Questions on a binder surface for a guanylate kinase-like domain

The surface at issue is a patch on a guanylate kinase-like domain from Absicoccus, built from neighboring helices, strands and loops. It mixes exposed aromatic rings with charged side chains of both signs, so a binder has to satisfy greasy and polar neighbors side by side. Everything said here about structure and binding is inferred by computation; none of it has been observed in an experiment.

Target sequence: MSLIVLCGYSGSGKTTIANVLQEKYGYHRIITYTTRPKREQEVNGKDYHFISEEEFKQMIHQDFFFEWTYFNDAYYGSLKRDYQQEKAVVILDPTGVKKIVEMDPDCMVFELCISKELAIKRLKQRKENIEKRRCKDEEAFAQLNSLRNRIILIPIEENDTVEDVVKKIKKKRIIKV

Starting binder, a 63-residue minibinder: QRESWRGNFKRMRELAEEHPTPKHLKDLMSIARSIERDTDDPEVKRQARSAYRFVRRIYRKNQ

In silico complex, binder last:
């Protein structure tokens, strides 16, 4: 099975790239199950599969999960069947990246790297607190310092199309045969 | 199958140490007991019992 793991700072375009990999290149999209409450702007089955604690525990009992964890009073997990595909893509935060590398050493981890200038431009368009958001991302991504030799950096240029970024990913995947 | 369960029980032990709140530890013990009760595989039954006892020890330590 060929597993692509996407990570990156806010504004890096992870979701857009995962969508194109799924829709145009036939990648199975792995969506995490969680017991935390859905936020107003989130969509069930897209951001997460939002289920009850009872449902999650039953799924553990039935051995459905490939991996699962507990964080901030909630459970998170992904299904074995999602990892039995010919090719798949998953978006993970740094904690999830550390776990998935441990569980699937052959996965390919891509970090979408956006320049500071471009990130600030995108965050201003979303009217977010730029310094707070970048501080949170820096804190979270510091967890990956011990894995930098495992992570393939994909630079995101201002004029890159989504297809340009996908081509960069596919080129790195081919070379790493 | 047995290696999948071994990973799950190892994860239960790790989470019990990392997040030893009374609610979480009770959840892990309940899950381990349910698996032990319902499995037909003697090795999974032994692993579930062992995981239960490990989490229980942490629970008792934190009382």
């Amino acid at each position: 099975m060929s597993l692509i793991v996407l990570c990156g700072y806010s504004g890096s375009g992870k979701t857009t790239i995962a969508n194109v990999l799924q829709e145009k290149y036939g990648y199975h999209r792995i969506i995490t199950y969680t017991t935390r409450p859905k936020r107003e702007q989130e969509v069930n089955g897209k951001d997460y599969h939002f289920i009850s604690e009872e449902e999650f525990k039953q799924m553990i009992h039935q051995d459905f999960f490939f991996e699962w964890t507990y964080f901030n009073d909630a459970y998170y997990g992904s299904l074995k069947r999602d990892y039995q595909q010919e090719k798949a893509v998953v978006i993970l935060d740094p904690t999830g990246v550390k776990k998935i590398v441990e569980m699937d050493p052959d996965c390919m981890v891509f970090e979408l790297c956006i320049s500071k200038e471009l990130a600030i431009k995108r965050l201003k368009q979303r009217k977010e607190n730029i310094e707070k958001r970048r501080c949170k991302d820096e804190e979270a991504f510091a967890q990956l310092n011990s894995l930098r030799n495992r992570i393939i950096l994909i630079p995101i240029e201002e004029n890159d199309t989504v297809e340009d970024v996908v081509k960069k990913i596919k080129k790195k995947r081919i070379i790493k045969v | 199958q047995r290696e999948s369960w071994r990973g799950n029980f190892k994860r239960m032990r790790e989470l019990a140490e990392e997040h030893p709140t009374p609610k979480h530890l009770k959840d892990l013990m309940s899950i381990a007991r349910s698996i032990e009760r319902d499995t037909d595989d003697p090795e999974v039954k032994r692993q579930a019992r062992s995981a239960y006892r490990f989490v229980r020890r942490i629970y008792r330590k934190n009382q």

On the target, the strands supply F66, E67, W68, T69, Y70, F71 and Y75, and the loops supply D63 and F65. The helices supply E53, K57, I60, H61, Q62, K80, T95, K98, K99 and E102. On the binder, two helices matter most: helix 1 holds positions 4 to 18, and helix 2 holds positions 23 to 38. The reference is always the best design so far. The starting binder is the first reference, and its modelled placement is too uncertain for its contacts to be read.

Following S4->Q, near the start of the binder's helix 1, how does the variant compare with the reference in its binding to the target?

Prediction: it binds comparably, and the reference stays as it is. Serine and glutamine are both polar and uncharged, though glutamine is longer. Neither model places the residue reliably against the target, so the contacts cannot explain the tie.

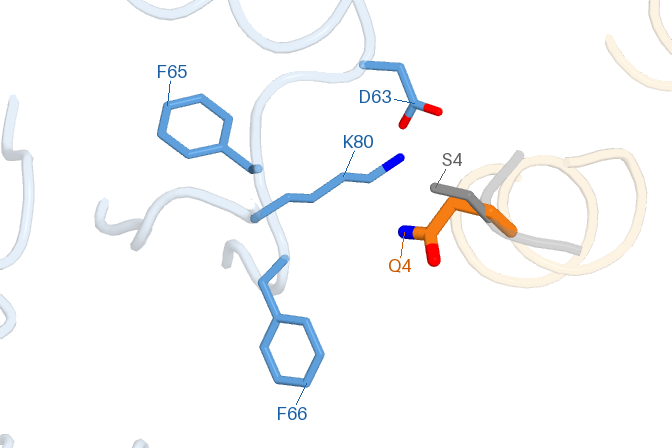
Close-up of S4->Q, with the old side chain in gray, the new one in orange and target residues D63, F65, F66 and K80 in blue. Throughout, dashed lines are the polar contacts of just the one model drawn; the text follows the consensus of the predictions, so the two can differ.

Quick sanity check on I31->F, in the middle of the binder's helix 2: gain, loss, or wash?

Prediction: loss, so I31 stays in the reference. The change swaps a branched aliphatic side chain for a larger aromatic one. Neither version has a placement that can be trusted, so the reason for the loss remains open.

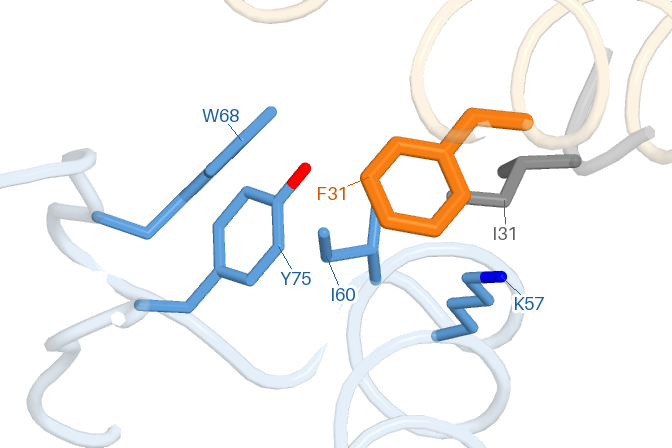
Close-up of I31->F with target residues K57, I60, W68 and Y75.

Is the L15->W variant, changed in the second half of the binder's helix 1, going to bind the target worse?

Prediction: yes, worse, and the reference keeps L15. Tryptophan is much bulkier than leucine, and both are largely hydrophobic. With no dependable pose on either side of the comparison, bulk is only a possible cause.

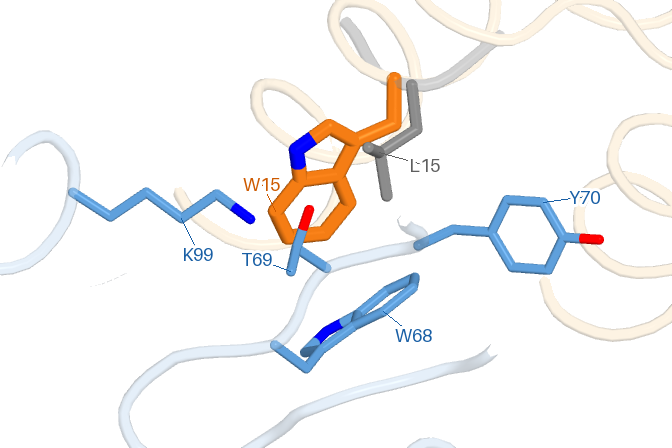
Close-up of L15->W with target residues W68, T69, Y70 and K99.

Would the R11->Y + L28->F + I31->A variant, with one change in helix 1 and two in helix 2, outcompete the reference for the target?

Prediction: no, it plausibly loses, and none of the three changes is kept. Together they remove a positive charge, add two aromatic rings and shrink one side chain. No contacts can be read reliably before or after, and the loss cannot be pinned on any one of the three.

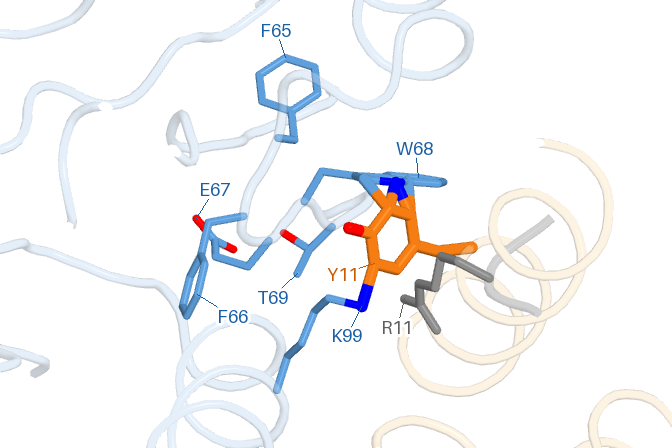
Close-up of R11->Y with target residues F65, F66, E67, W68, T69 and K99.

Following I31->N, how does the binder compare with the reference in its binding to the target?

Prediction: it binds worse than the reference, which keeps I31. This change replaces a greasy side chain with a polar one at the same helix 2 position. A preference for a hydrophobic residue here would fit, but no trustworthy contact supports or refutes that yet.

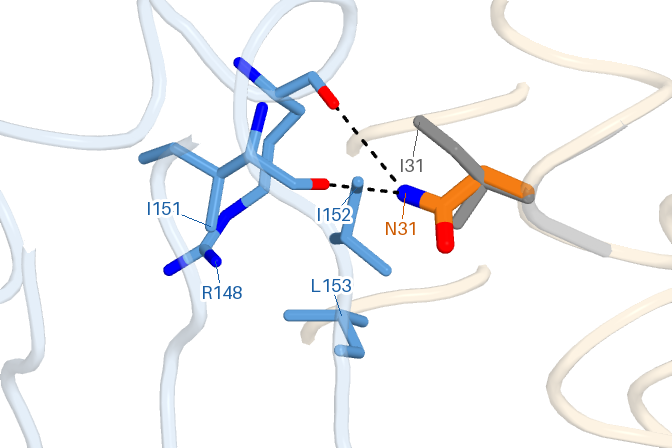
Close-up of I31->N, with the old binder laid onto the new pose and target residues R148, I151, I152 and L153 drawn.

Quick sanity check on K23->R, at the beginning of the binder's helix 2: gain, loss, or wash?

Prediction: wash, and the reference keeps K23. In the variant's model, R23 forms a salt bridge with the target's E53. The contacts of K23 in the reference cannot be read, so there is no sound before-and-after comparison. Still, lysine and arginine are both positively charged, and either could suit an acidic neighbor, which is in line with the tie.

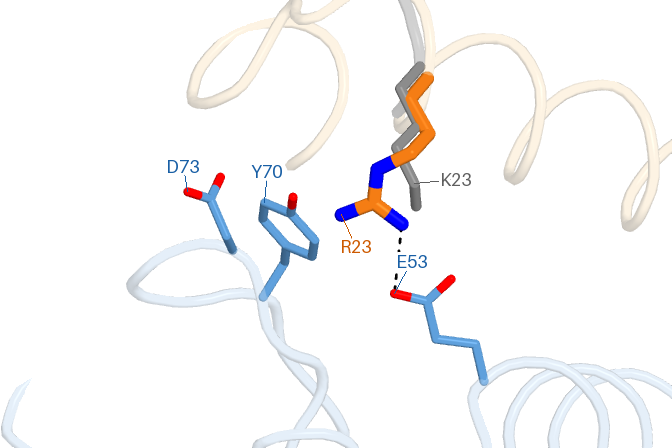
Close-up of K23->R with target residues E53, Y70 and D73.

Is the L15->N variant going to bind the target worse?

Prediction: no, better, and by a large margin, so N15 enters the reference. The new asparagine is modelled with its side chain hydrogen-bonded to the backbone of the target's W68 and to T69, while it also rests against both residues. The likely reason is polarity: asparagine can hydrogen-bond to the strand, and leucine's side chain cannot. The earlier pose was too uncertain to show what L15 was doing.

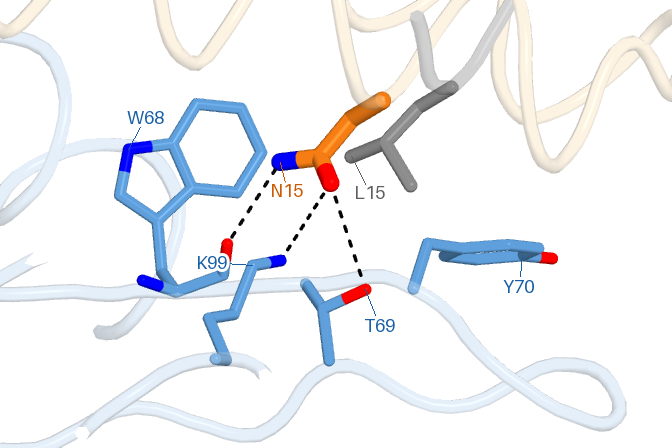
Close-up of L15->N with target residues W68, T69, Y70 and K99.

Would the L28->F variant, changed in the binder's helix 2, outcompete the reference for the target?

Prediction: no, it plausibly loses, and heavily, so L28 stays. In the reference, L28 lies against the target's W68. With phenylalanine, the model no longer settles on a reliable placement. The larger, rigid ring may fit poorly where leucine is accommodated, although the lost pose prevents a direct check.

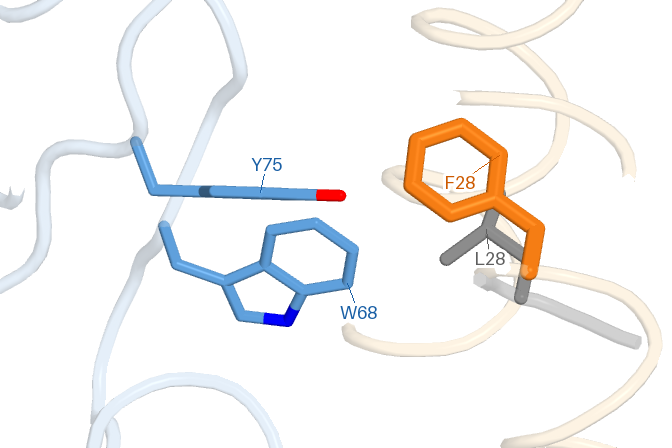
Close-up of L28->F with target residues W68 and Y75.

Following R11->Q, in the binder's helix 1, how does the variant compare with the reference in its binding to the target?

Prediction: it binds better than the reference, and Q11 is carried forward. R11 hydrogen-bonds to the backbone of the target's F65 and F66 and lies against E67 and W68. Q11 instead reaches the backbone of F66 and W68, keeps its contact with E67 and W68, and adds both packing and a hydrogen bond with K99. A neutral side chain probably suits the space beside positively charged K99 better than arginine does. Elsewhere, the binder's I31 now also touches H61.

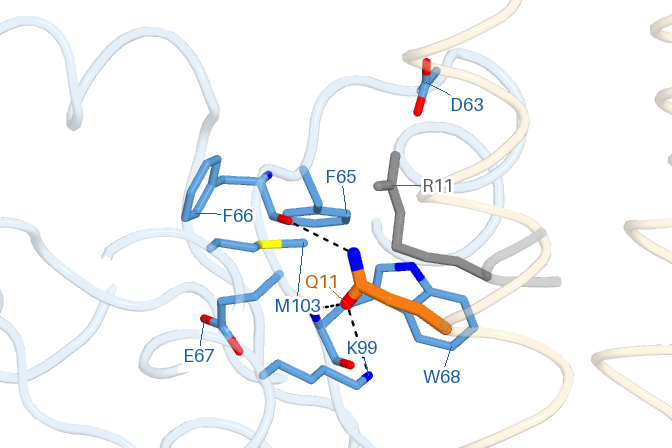
Close-up of R11->Q with target residues D63, F65, F66, E67, W68, K99 and M103.

Quick sanity check on W5->R + E14->W + H24->L, two changes in helix 1 and one early in helix 2: gain, loss, or wash?

Prediction: gain, and all three changes join the reference. W5 packs against the target's D63; R5 hydrogen-bonds through its side chain to the backbone of H61 and through its own backbone to D63. E14 sits near the like-charged E102, whereas W14 covers T95, K98 and K99 and hydrogen-bonds to E102. H24 touches Y70 and Y75, and L24 touches those two plus W68.

Around them, N15 gains a hydrogen bond to the backbone of Y70 and H19 meets T95, while N8 and M12 each lose a contact with W68. Removing the clash of negative charges at position 14 may help, but the three changes come together and the credit cannot be divided.

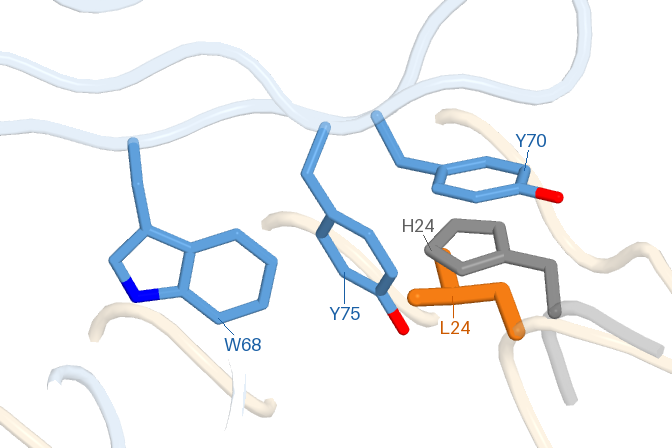
Close-up of H24->L with target residues W68, Y70 and Y75.

Is the R2->S + M12->V + S34->A variant, with two changes in helix 1 and one in helix 2, going to bind the target worse?

Prediction: yes, much worse, and the reference is unchanged. In the reference, R2 has no lasting contact, M12 only grazes the target's I60 and W68, and S34 hydrogen-bonds to H61. The variant has no reliable pose. Alanine's side chain cannot replace the serine's hydrogen bond, which may contribute, but the combination does not show which change does the damage.

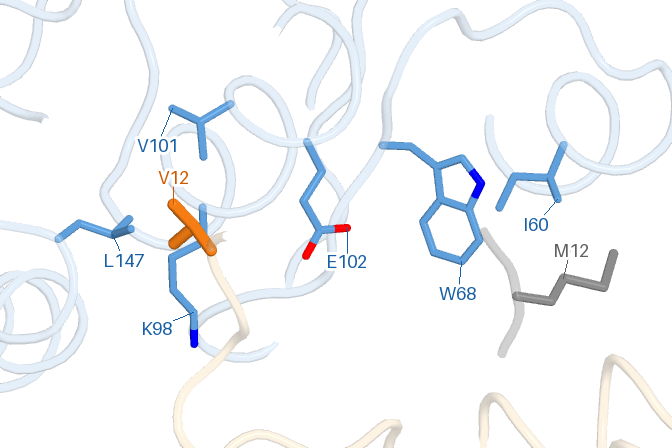
Close-up of M12->V, with the variant laid onto the earlier design's pose and target residues I60, W68, K98, V101, E102 and L147 drawn.

Would the D27->N + I31->S + S34->T variant, changed at three positions along helix 2, outcompete the reference for the target?

Prediction: no, it plausibly loses by a wide margin, and the reference stands. D27 makes a salt bridge with the target's K57, packs against it and hydrogen-bonds to Y75, despite lying near the like-charged E53. I31 covers K57, I60 and H61, and S34 hydrogen-bonds to H61. None of these contacts can be confirmed in the variant. Neutral asparagine cannot form aspartate's salt bridge, and serine offers less greasy surface than isoleucine. Either could matter, but their shares are unknown.

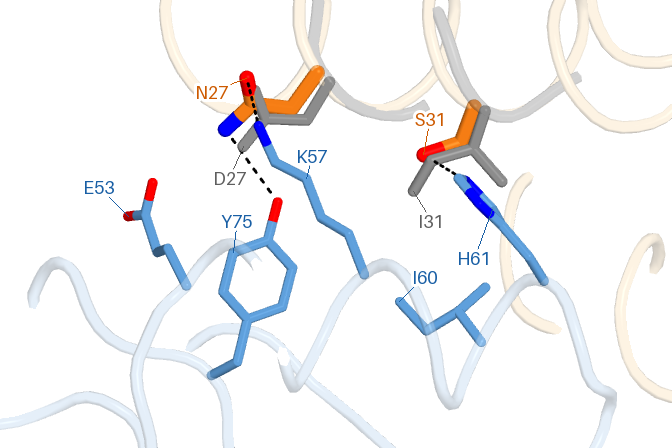
Close-up of D27->N and I31->S with target residues E53, K57, I60, H61 and Y75.

Following N8->L, in the first half of helix 1, how does the binder compare with the reference in its binding to the target?

Prediction: it binds comparably, and the reference keeps N8. Asparagine hydrogen-bonds to the backbone of the target's I60 and packs against D63. Leucine gives up that hydrogen bond but packs against both I60 and D63. Greasy contact with I60 may roughly repay the lost polar one, even though the binder's L24 also loses its contact with W68.

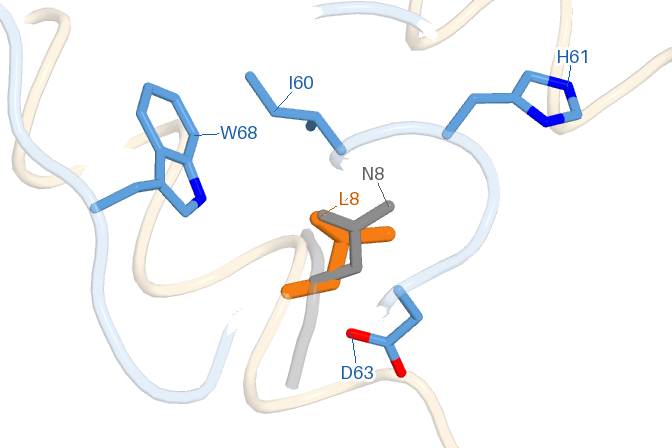
Close-up of N8->L with target residues I60, H61, D63 and W68.

Quick sanity check on N8->I + Q11->M + D38->E, two changes in helix 1 and one late in helix 2: gain, loss, or wash?

Prediction: loss, and a large one, so the reference holds. I8 touches the target's I60 but drops the backbone hydrogen bond and the contact with D63. M11 packs against E67, W68, K99 and M103, yet loses Q11's hydrogen bonds to the backbone of F66 and W68. E38 keeps D38's hydrogen bond to H61 without its packing.

N15 gains contacts with T69, while W14 and H19 both let go of T95. Trading polar contacts for greasy ones at position 11 is a plausible weakness, but the changes are not separated here.

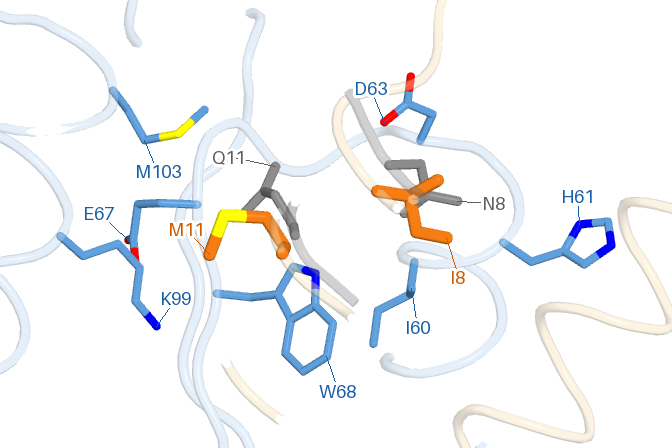
Close-up of Q11->M and N8->I with target residues I60, H61, D63, E67, W68, K99 and M103.

Is the N8->E + Q11->R + W14->E variant, with all its changes in helix 1, going to bind the target worse?

Prediction: yes, worse, and the reference is retained. E8 packs against the target's I60 and hydrogen-bonds to W68, but lies near the like-charged D63. R11 gains a salt bridge with D63 and hydrogen bonds to the backbone of F65 and F66, but comes close to the positive K80. E14 has no steady contact, so W14's cover over T95, K98 and K99 and its hydrogen bond to E102 are gone.

The binder's E18 also loses its salt bridge with K98, and H19 loses T95. Poorly matched charges are a reasonable suspicion, with no single change isolated.

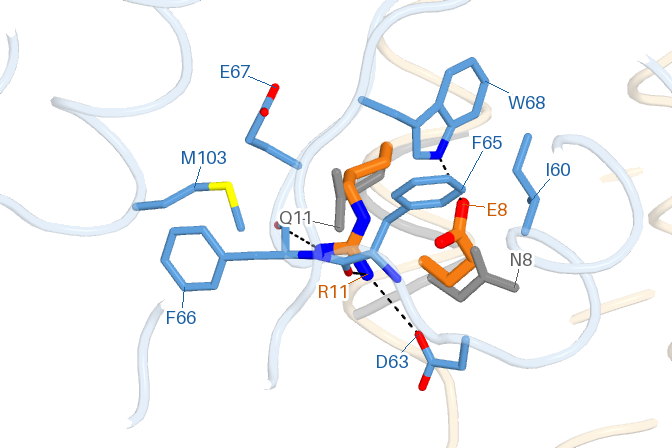
Close-up of Q11->R and N8->E with target residues I60, D63, F65, F66, E67, W68 and M103.

Would the Q11->Y variant outcompete the reference for the target?

Prediction: no, it plausibly loses by a large margin, and Q11 stays. Y11 packs against the target's E67, W68, K99 and M103, but Q11's hydrogen bonds to the backbone of F66 and W68 disappear. Nearby, K10 gains M103 and N15 gains T69, while N8 loses D63 and L24 loses W68. The likely lesson is that more aromatic surface does not make up for the missing polar contacts.

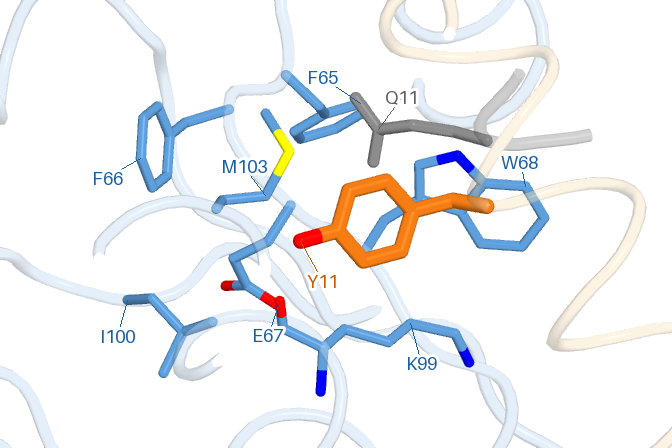
Close-up of Q11->Y with target residues F65, F66, E67, W68, K99, I100 and M103.

Following N15->I, how does the binder compare with the reference in its binding to the target?

Prediction: it binds worse than the reference, which keeps N15. Asparagine packs against the target's W68 and hydrogen-bonds to the backbone of W68 and Y70. Isoleucine packs against W68 and T69 but has no side-chain group for those hydrogen bonds, which probably explains the loss. N8 picks up hydrogen bonds to D63 and W68, but Q11 loses its packing on W68 and H19 its contact with T95.

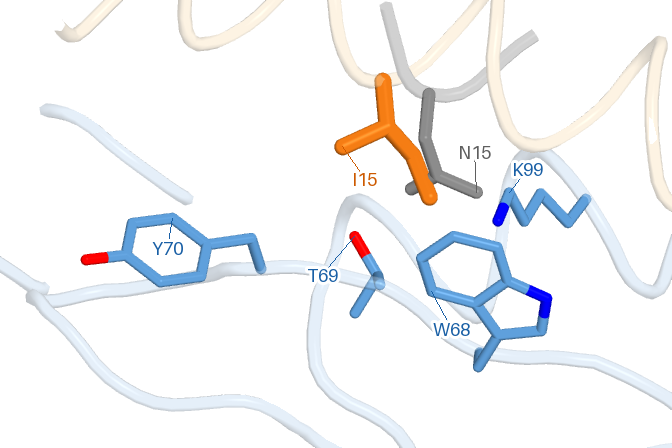
Close-up of N15->I with target residues W68, T69, Y70 and K99.

Quick sanity check on R5->W + N8->E + N15->I, all in helix 1: gain, loss, or wash?

Prediction: loss, and a large one, so the reference is unchanged. The reference holds the target through R5 at H61 and D63, N8 at I60 and D63, and N15 at W68 and Y70. The variant has no dependable pose in which to look for replacements. N15->I is predicted to hurt on its own; how much the other two changes add is unclear.

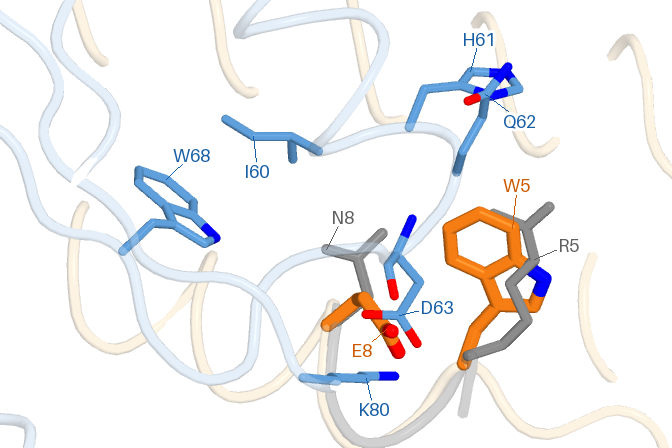
Close-up of N8->E and R5->W, with the variant laid onto the earlier design's pose and target residues I60, H61, Q62, D63, W68 and K80 drawn.

The overall best is therefore the reference carrying W5->R, R11->Q, E14->W, L15->N and H24->L. It is predicted to bind far better than the starting binder, and its modelled interface is confident.

Final binder sequence: QRESRRGNFKQMRWNAEEHPTPKLLKDLMSIARSIERDTDDPEVKRQARSAYRFVRRIYRKNQ

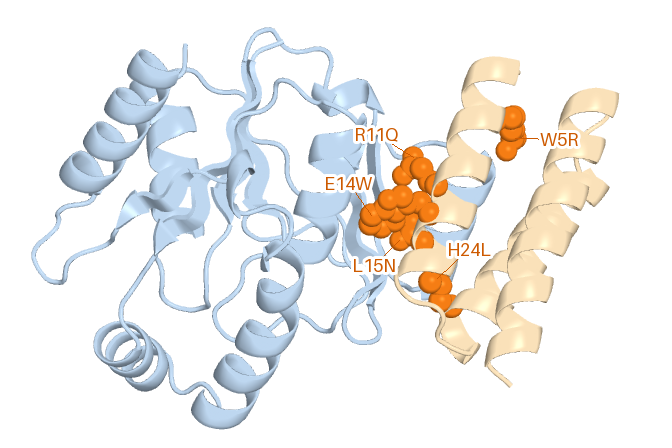
The whole final complex, with the target in pale blue, the binder in pale orange and the side chains that differ from the start as orange spheres.

What does this target want from a binder? Along the strand at W68 and Y70, the predictions favor compact, polar side chains that hydrogen-bond to the backbone. N15 is the clearest case: leucine, tryptophan and isoleucine all fare worse there. Q11 follows the same logic, beating arginine and tyrosine in single changes; methionine appears only in a losing combination.

Beside W68, Y70 and Y75, the favored side chains are aliphatic and moderate in size. L28 is strongly preferred to phenylalanine, and L24 belongs to a winning group. I31 covers K57, I60 and H61, and every replacement tried there loses, though some came in combinations and the early ones lacked a reliable pose.

Charge should be matched. D27 pairs with K57, E18 with K98, and a basic residue at position 23 suits E53. W14 covers K98 and K99 and avoids the repulsion that a glutamate there meets at E102, but its own share of the gain is unproven, as is R5's. S34 and D38 both hydrogen-bond to H61, and were altered only within losing combinations.

Some positions look tolerant: 4 accepts serine or glutamine, and 8 accepts asparagine or leucine. What the predictions advise against is bulk at position 28, greasy replacements for the polar residue at 15, and like charges facing each other.